# A minibinder against a bacterial phosphoribosylglycinamide formyltransferase

Target, a bacterial phosphoribosylglycinamide formyltransferase: MDPLPRIRAICLDLPECSERLSHGCPTFFVRTKKSFVKYIPSGYDEPGPTIWCPAPEGVQGELVDAEPTRFFVPPYVGHSGWIGVRLDIDPDWNEFTEIIRDAYRRVAPKKLVAELD

Starting binder: PRLSPAERRDLGLSVYDFVYIGAWEYAEENGLLDDDEDITDARFAEAAEVVLRRYVRRLGGDVDALRALYLEFAAQ

Co-folded model of the target and the binder:
């Protein structure tokens, strides 16, 4: 099952979210400027499709330590607390929705985050 | 010392993602965002330069070449 349409639907439901390709990867931005989800096709970093997105403060280490087959530190942006999420290992779309919503809260202006809650 | 096209793309992605994400973080931490949490291009370029130099200190490379590569990838 191609997970991209579901990732897209979750992201584009968020206030002032837009999508564009960034170096060939579907990438989701708030106010066209701050990215919060990057969709990585299968075979790039991992055998299956993933997203990269920022985690809440301190959460990157917790998730990767607890479930290293499902969560990883992505290249380039791991130093900023981003996580990689395997979309094909024990997928839980409610969990992915909450991960993406938390990523949005991490980067979006506080006025927009307040509308979400 | 020449990079293959694939190596150059990987380097460009590396510097772009590091600098772009880091520049937003730097701007937030250093009071460069306005009341709407937006930033001017000039202030963003200042933040990006700081973060580019952090990239070079941590990962090596020629700062002038990496700046050019960052700007190329930022335009894509």
């Amino acid at each position: 099952m191609d997970p991209l349409p579901r990732i897209r639907a979750i992201c584009l439901d968020l206030p002032e979210c837009s999508e564009r390709l960034s170096h060939g990867c579907p990438t989701f931005f708030v106010r066209t400027k701050k990215s919060f989800v990057k969709y990585i096709p299968s075979g790039y970093d991992e055998p299956g499709p993933t997203i990269w997105c920022p985690a809440p403060e301190g959460v990157q280490g917790e998730l990767v330590d607890a479930e290293p087959t499902r969560f990883f530190v992505p290249p380039y942006v791991g130093h900023s607390g981003w996580i990689g999420v395997r979309l094909d290992i024990d997928p839980d779309w409610n969990e992915f929705t909450e991960i993406i919503r938390d990523a949005y809260r991490r980067v979006a202006p506080k006025k927009l985050v307040a509308e979400l809650d | 010392p020449r990079l293959s096209p694939a190596e150059r793309r990987d380097l460009g992605l590396s510097v772009y993602d590091f600098v772009y994400i880091g520049a937003w973080e730097y701007a937030e931490e250093n009071g460069l965002l306005d009341d709407d949490e937006d930033i001017t291009d000039a202030r963003f370029a200042e933040a990006a330069e700081v973060v580019l130099r952090r990239y070079v200190r941590r990962l090596g490379g020629d700062v002038d070449a990496l700046r050019a590569l960052y700007l190329e990838f930022a335009a894509q």

Every structure and effect described here is a computed prediction, not a measurement.

## The acidic loop and the start of the first helix

The first variant changes binder Asp38 to Phe. This loop aspartate lies against target Lys33 and forms a salt bridge with it. Against the starting design, which serves as the first reference, the edit is predicted to give a poorer binder. The phenylalanine finds no lasting partner, so the likely cost is a charge pair lost with nothing in return.

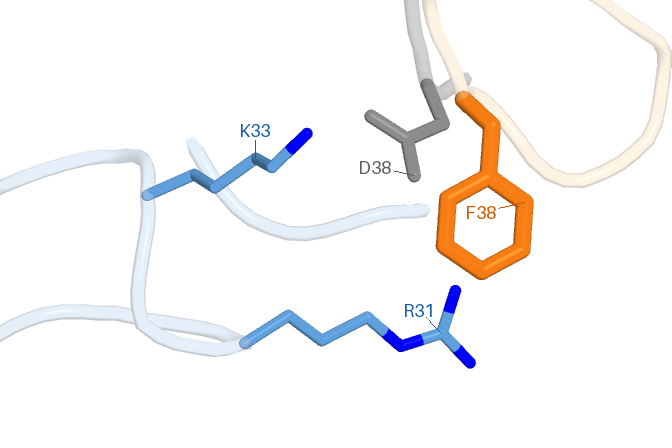
Asp38 to Phe beside target Arg31 and Lys33, with the old side chain gray, the new one orange and target residues blue. Each close-up shows one of several predicted models, with close polar atoms joined by dashes; a bond that most other predictions lack is treated as absent in the text.

In the same loop, Asp36 to Glu lengthens a residue that pairs with target Lys111 and hydrogen-bonds through its backbone to target Arg31. Taken on its own, the edit appears binding-neutral in the model and is not kept. Glutamate preserves both interactions, which suggests that the site tolerates an extra methylene.

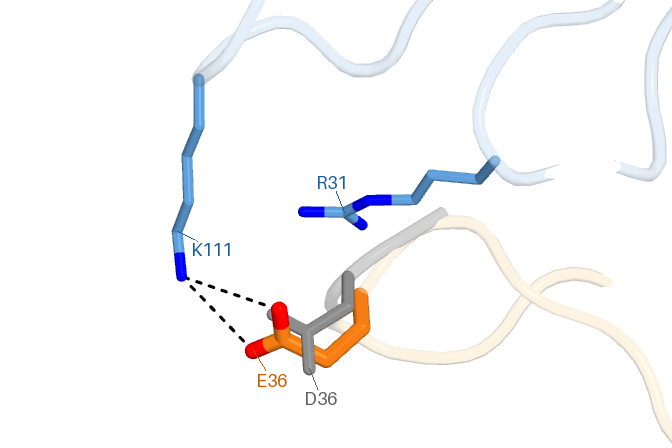
Asp36 to Glu, with target Arg31 and Lys111.

The next variant combines Arg9 to Pro with Asp38 to Leu. Arg9, in the first helix, only grazes target His23 and Tyr44, while Asp38 holds its bridge to target Lys33. The pair is predicted to be very harmful to binding. No reliable bound arrangement emerges, so contacts cannot explain why. Proline may disturb the helix, and leucine removes a charge, but their shares are unknown.

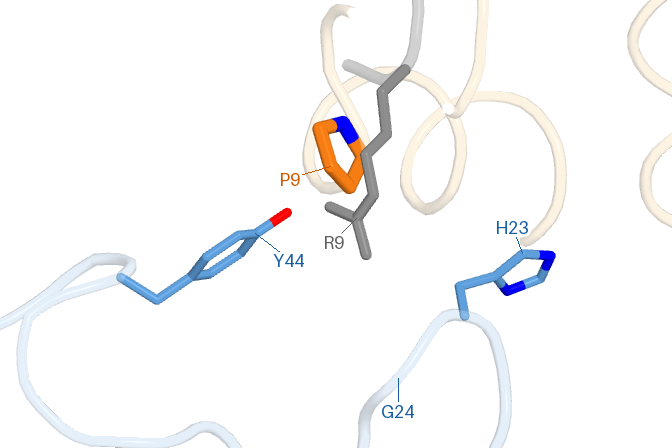
Arg9 to Pro, superimposed on the reference pose, near target His23, Gly24 and Tyr44.

Arg9 to Gln alters the same lightly engaged position alone. Against the reference, predicted binding is essentially unchanged, and arginine stays. Glutamine makes no persistent contact, implying that the arginine contributes little in this design.

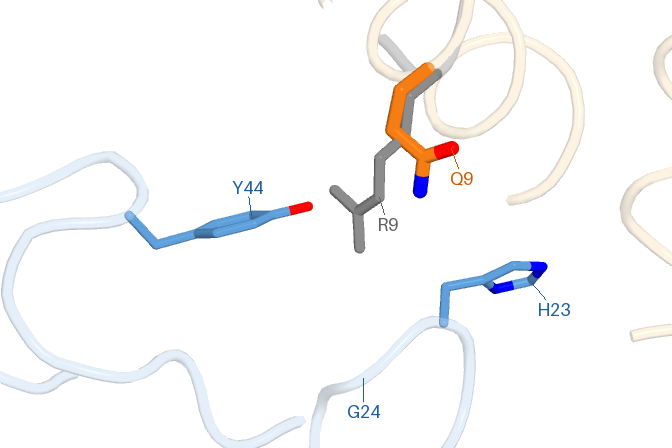
Arg9 to Gln, near target His23, Gly24 and Tyr44.

## Around target Tyr76 and Lys34

Ser14 to Asn comes together with Thr40 to Ser. Ser14 rests on target Tyr76 from the first helix, whereas Thr40, in the loop, has no stable contact. Together the edits appear to favor binding in the model, and this variant becomes the reference.

Asn14 still meets target Tyr76, and Ser40 remains unengaged. Binder Asp10 now lies against that tyrosine and hydrogen-bonds to it, and binder Ile21 reaches target Ser80. Meanwhile, binder Asp17 loses its salt bridge to target Lys38, and binder Glu25 its hydrogen bond to target Ser80. The helix may be seated better, though neither edit can be credited alone.

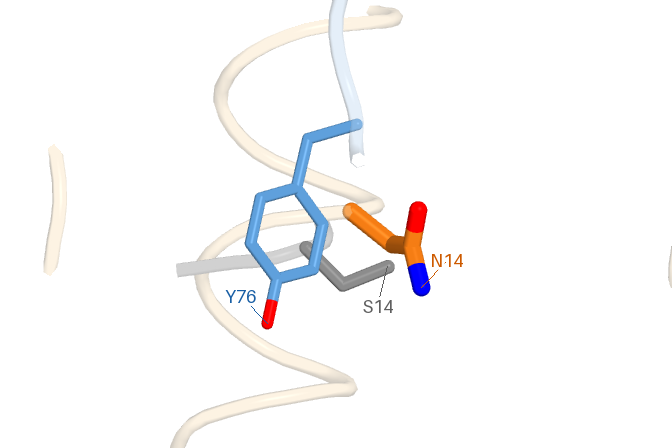
Ser14 to Asn, beside target Tyr76.

Leu33 to Glu puts an acid at a binder loop position with no regular partner. The edit is computed to harm binding and is dropped. Glutamate does form a salt bridge with target Lys34, and the polar links of binder Asp17 and Glu25 return, but binder Asp10 and Leu13 let go of target Tyr76. The new charge pairs seem not to repay the loss around that ring.

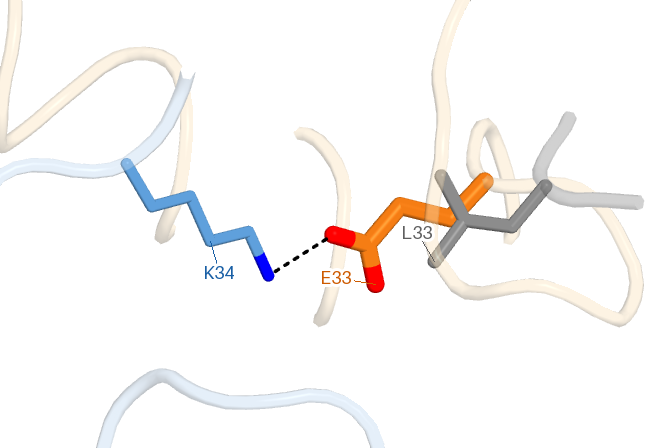
Leu33 to Glu, beside target Lys34.

Asp10 to Glu and Leu13 to Gln alter two helix residues that touch target Tyr76, the first also hydrogen-bonding to it and the second also meeting target His23. The pair is predicted to give a poorer binder than the reference. Glu10 has no lasting contact, Gln13 keeps only target His23, and binder Asp17 leaves target Tyr76 and Val77 while regaining target Lys38. A looser hold around the tyrosine is again a plausible cause, and either edit could be responsible.

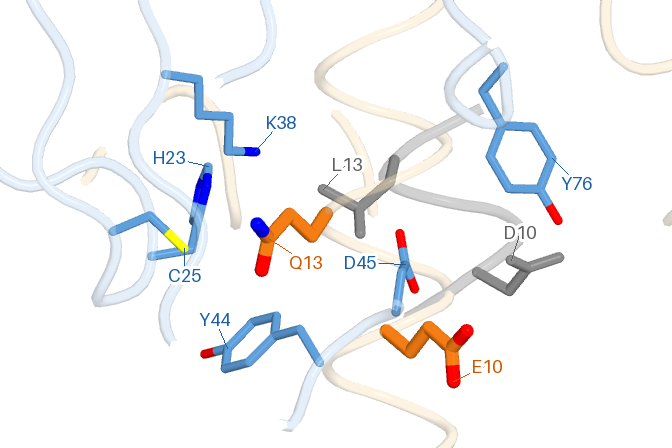
Leu13 to Gln and Asp10 to Glu, with target residues including His23, Lys38 and Tyr76.

Trp24 to Glu replaces a helix ring that lies across target Lys33 and Lys34. On its own, the edit appears to disfavor binding in the model. Glutamate hardly reaches either lysine, and binder Asp38 no longer nestles against target Lys33. Lysine has a long hydrocarbon stem, and a broad ring covering two of them is probably worth more here than an opposite charge.

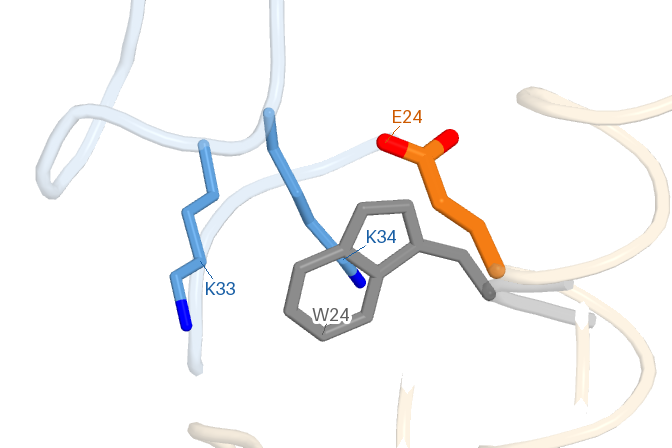
Trp24 to Glu, with target Lys33 and Lys34.

## The middle of the first helix

Asp17 to Tyr changes a residue that, in this reference, touches target Tyr76 and Val77 without bridging to target Lys38. The edit is predicted to be highly beneficial, and the variant becomes the reference. Tyrosine keeps both contacts, lies along target Lys38 and hydrogen-bonds to it. Binder Tyr20 also gains a hydrogen bond to the backbone of target Ser35. The ring likely fills a partly nonpolar space that aspartate leaves open.

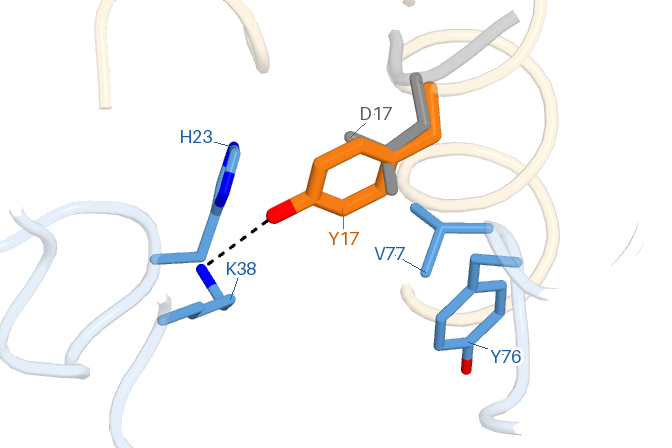
Asp17 to Tyr, among target His23, Lys38, Tyr76 and Val77.

Asn14 to Met makes a neighbor of target Tyr76 more hydrophobic. Against the new reference, binding is predicted to be about the same, and asparagine stays. Methionine touches the same ring, while binder Tyr17 loses its packing against target Lys38. Position 14 seems to accept quite different side chains.

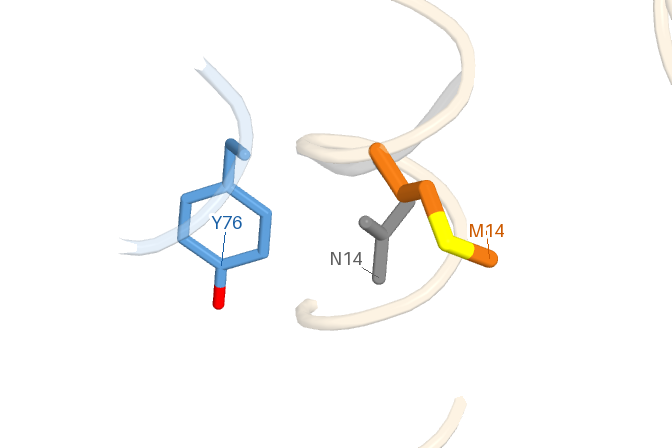
Asn14 to Met, beside target Tyr76.

Tyr20 to Arg is paired with Phe73 to Leu. Tyr20 hydrogen-bonds to the backbone of target Lys33 and Ser35, while Phe73, in the third helix, holds target His23 by packing and a backbone hydrogen bond. Together the edits appear neutral in the model and are not adopted. Arg20 keeps the bond to target Lys33, and Leu73 keeps both interactions, which may be why losing a few others, including the bond to target Ser35, matters little.

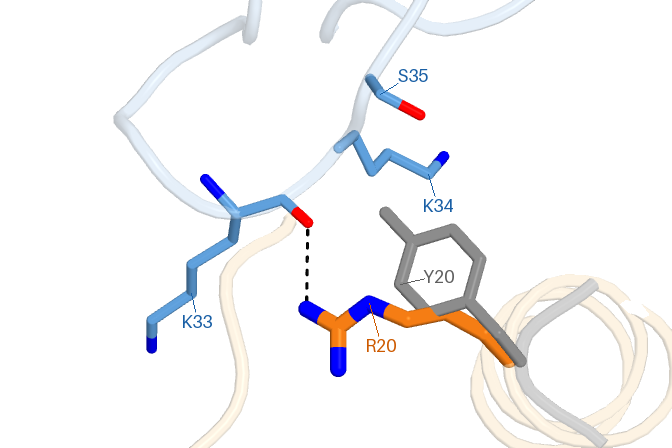
Tyr20 to Arg, with target Lys33, Lys34 and Ser35.

Tyr17 to Trp enlarges the ring set among target Lys38, Tyr76 and Val77. The edit is computed to be inconsequential for binding, so tyrosine remains. Tryptophan lacks the hydrogen bond to the lysine but touches all three residues and target Trp82 as well. Aromatic packing thus looks more important than that particular bond.

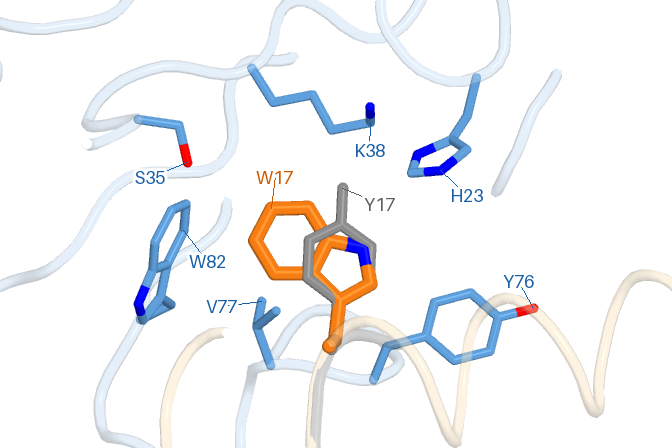
Tyr17 to Trp, with target residues including Lys38, Tyr76, Val77 and Trp82.

## The loop beside target Arg31 and Lys33

Glu37 to Lys and Asp38 to Glu change adjacent loop residues. Glu37 rests on target Pro109 and hydrogen-bonds to the backbone of target Lys110, while Asp38 pairs with target Lys33. The variant is predicted to bind less well than the reference. Lys37 keeps the proline contact but bonds to the backbone of target Ala108 instead. Glu38 switches to target Arg31, and binder Asp36 loses its backbone bond to that arginine. A positive charge may be unwelcome beside so basic a surface.

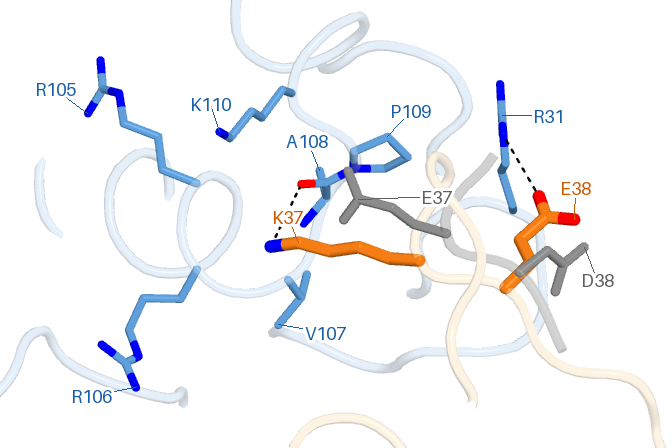
Glu37 to Lys and Asp38 to Glu, with target Arg31 and the stretch from Arg105 to Lys110.

Asp38 to Glu next accompanies Asn14 to Ser, altering the partners of target Lys33 and Tyr76, respectively. The combination appears binding-neutral in the model, and the reference stands. Ser14 keeps its contact, Glu38 again bridges to target Arg31, and binder Glu28 gains a bridge to target Lys34. Either acid therefore seems workable at position 38, pointing to Lys37 as the likelier liability in the previous variant.

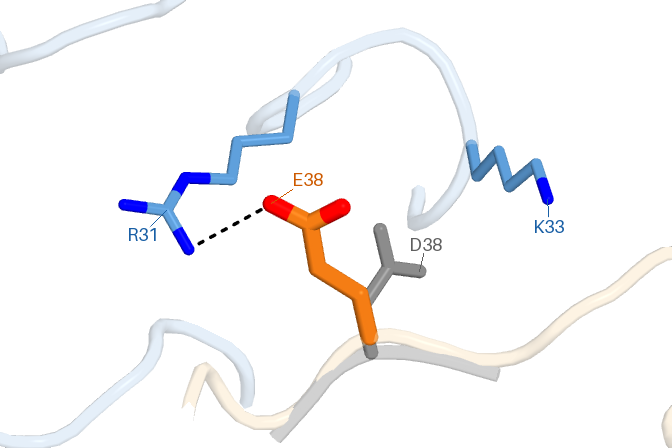
Asp38 to Glu, with target Arg31 and Lys33.

## Packing against target Trp82, His23 and Tyr76

Ile21 to Val and Phe73 to Gly shrink two side chains. Ile21 sits against target Val77, Ser80 and Trp82, and Phe73 against target His23. The pair is predicted to be severely harmful. Val21 merely brushes the serine, and Gly73 retains only its backbone hydrogen bond. Lost packing at two sites is the probable cause, though their contributions cannot be separated.

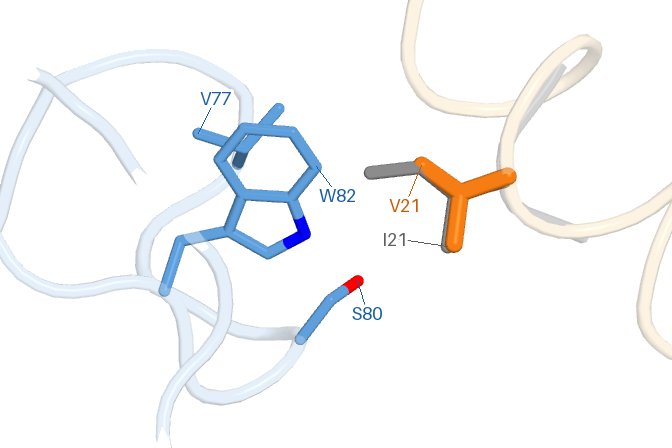
Ile21 to Val, with target Val77, Ser80 and Trp82.

Leu13 to Tyr enlarges a residue touching target His23 and Tyr76. Against the reference, it is predicted to give a weaker binder. Tyrosine keeps both contacts, but the histidine loses its packing with binder Phe73 and its backbone hydrogen bond with binder Arg9. The larger ring may crowd these neighbors out.

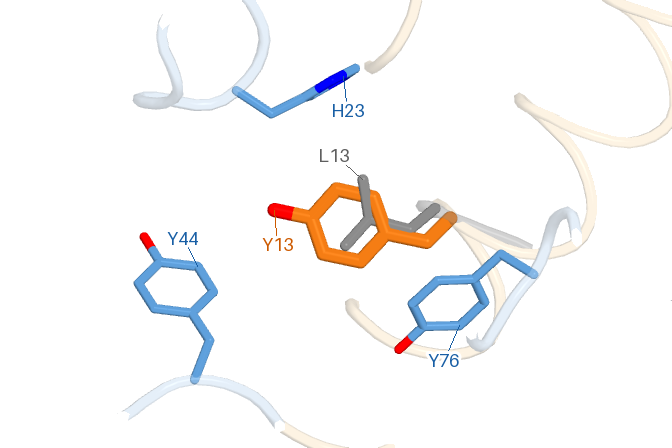
Leu13 to Tyr, among target His23, Tyr44 and Tyr76.

Asp10 to Glu and Asp38 to Leu change the hydrogen-bond partner of target Tyr76 and the salt-bridge partner of target Lys33. Together they appear to disfavor binding in the model. Glu10 keeps its contacts this time, while Leu38 leans on target Arg31 and binder Asp41 takes over the bridge to the lysine. The missing acid at position 38 is a reasonable suspect, although this variant does not isolate it.

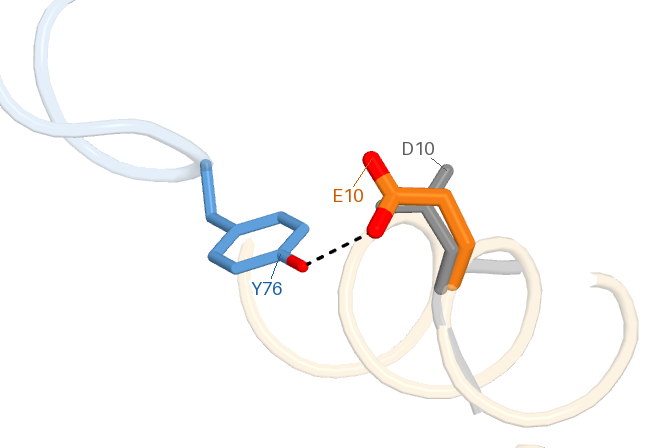
Asp10 to Glu, beside target Tyr76.

## The interface as a whole

The best design carries Ser14 to Asn, Asp17 to Tyr and Thr40 to Ser. It is predicted to bind far better than the start, with a confidently modelled interface.

Its sequence: PRLSPAERRDLGLNVYYFVYIGAWEYAEENGLLDDDEDISDARFAEAAEVVLRRYVRRLGGDVDALRALYLEFAAQ

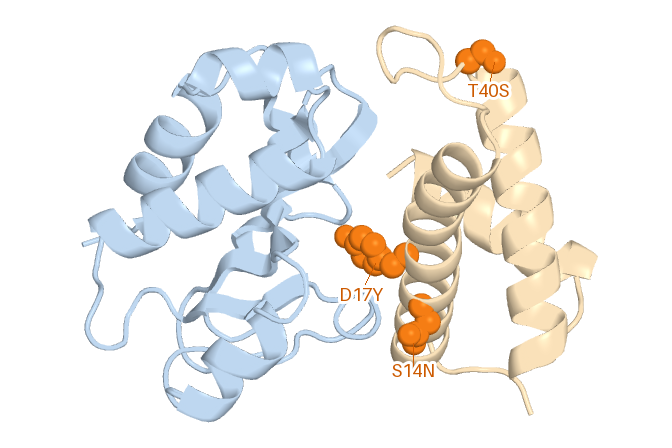
The final complex, with the target pale blue, the binder pale orange and side chains that differ from the start as orange spheres.

The predictions favor a first helix with a well-fitted packing face. That means an aromatic residue at binder position 17 against target Lys38, Tyr76 and Val77, tryptophan at 24 across target Lys33 and Lys34, and leucine at 13 against target His23 and Tyr76. Paired edits suggest, less firmly, keeping binder Asp10 and Ile21, along with a hydrophobic side chain at 73. In the loop, the predictions favor acids at binder positions 36 and 38, facing target Lys111 and either Lys33 or Arg31. Binder positions 14 and 20 seem more tolerant.

They disfavor trading packing for a charge pair, adding bulk at position 13 and making position 38 hydrophobic. On the evidence of combined edits, they also argue against a positive charge at 37, proline in the first helix and shrinking positions 21 and 73 together.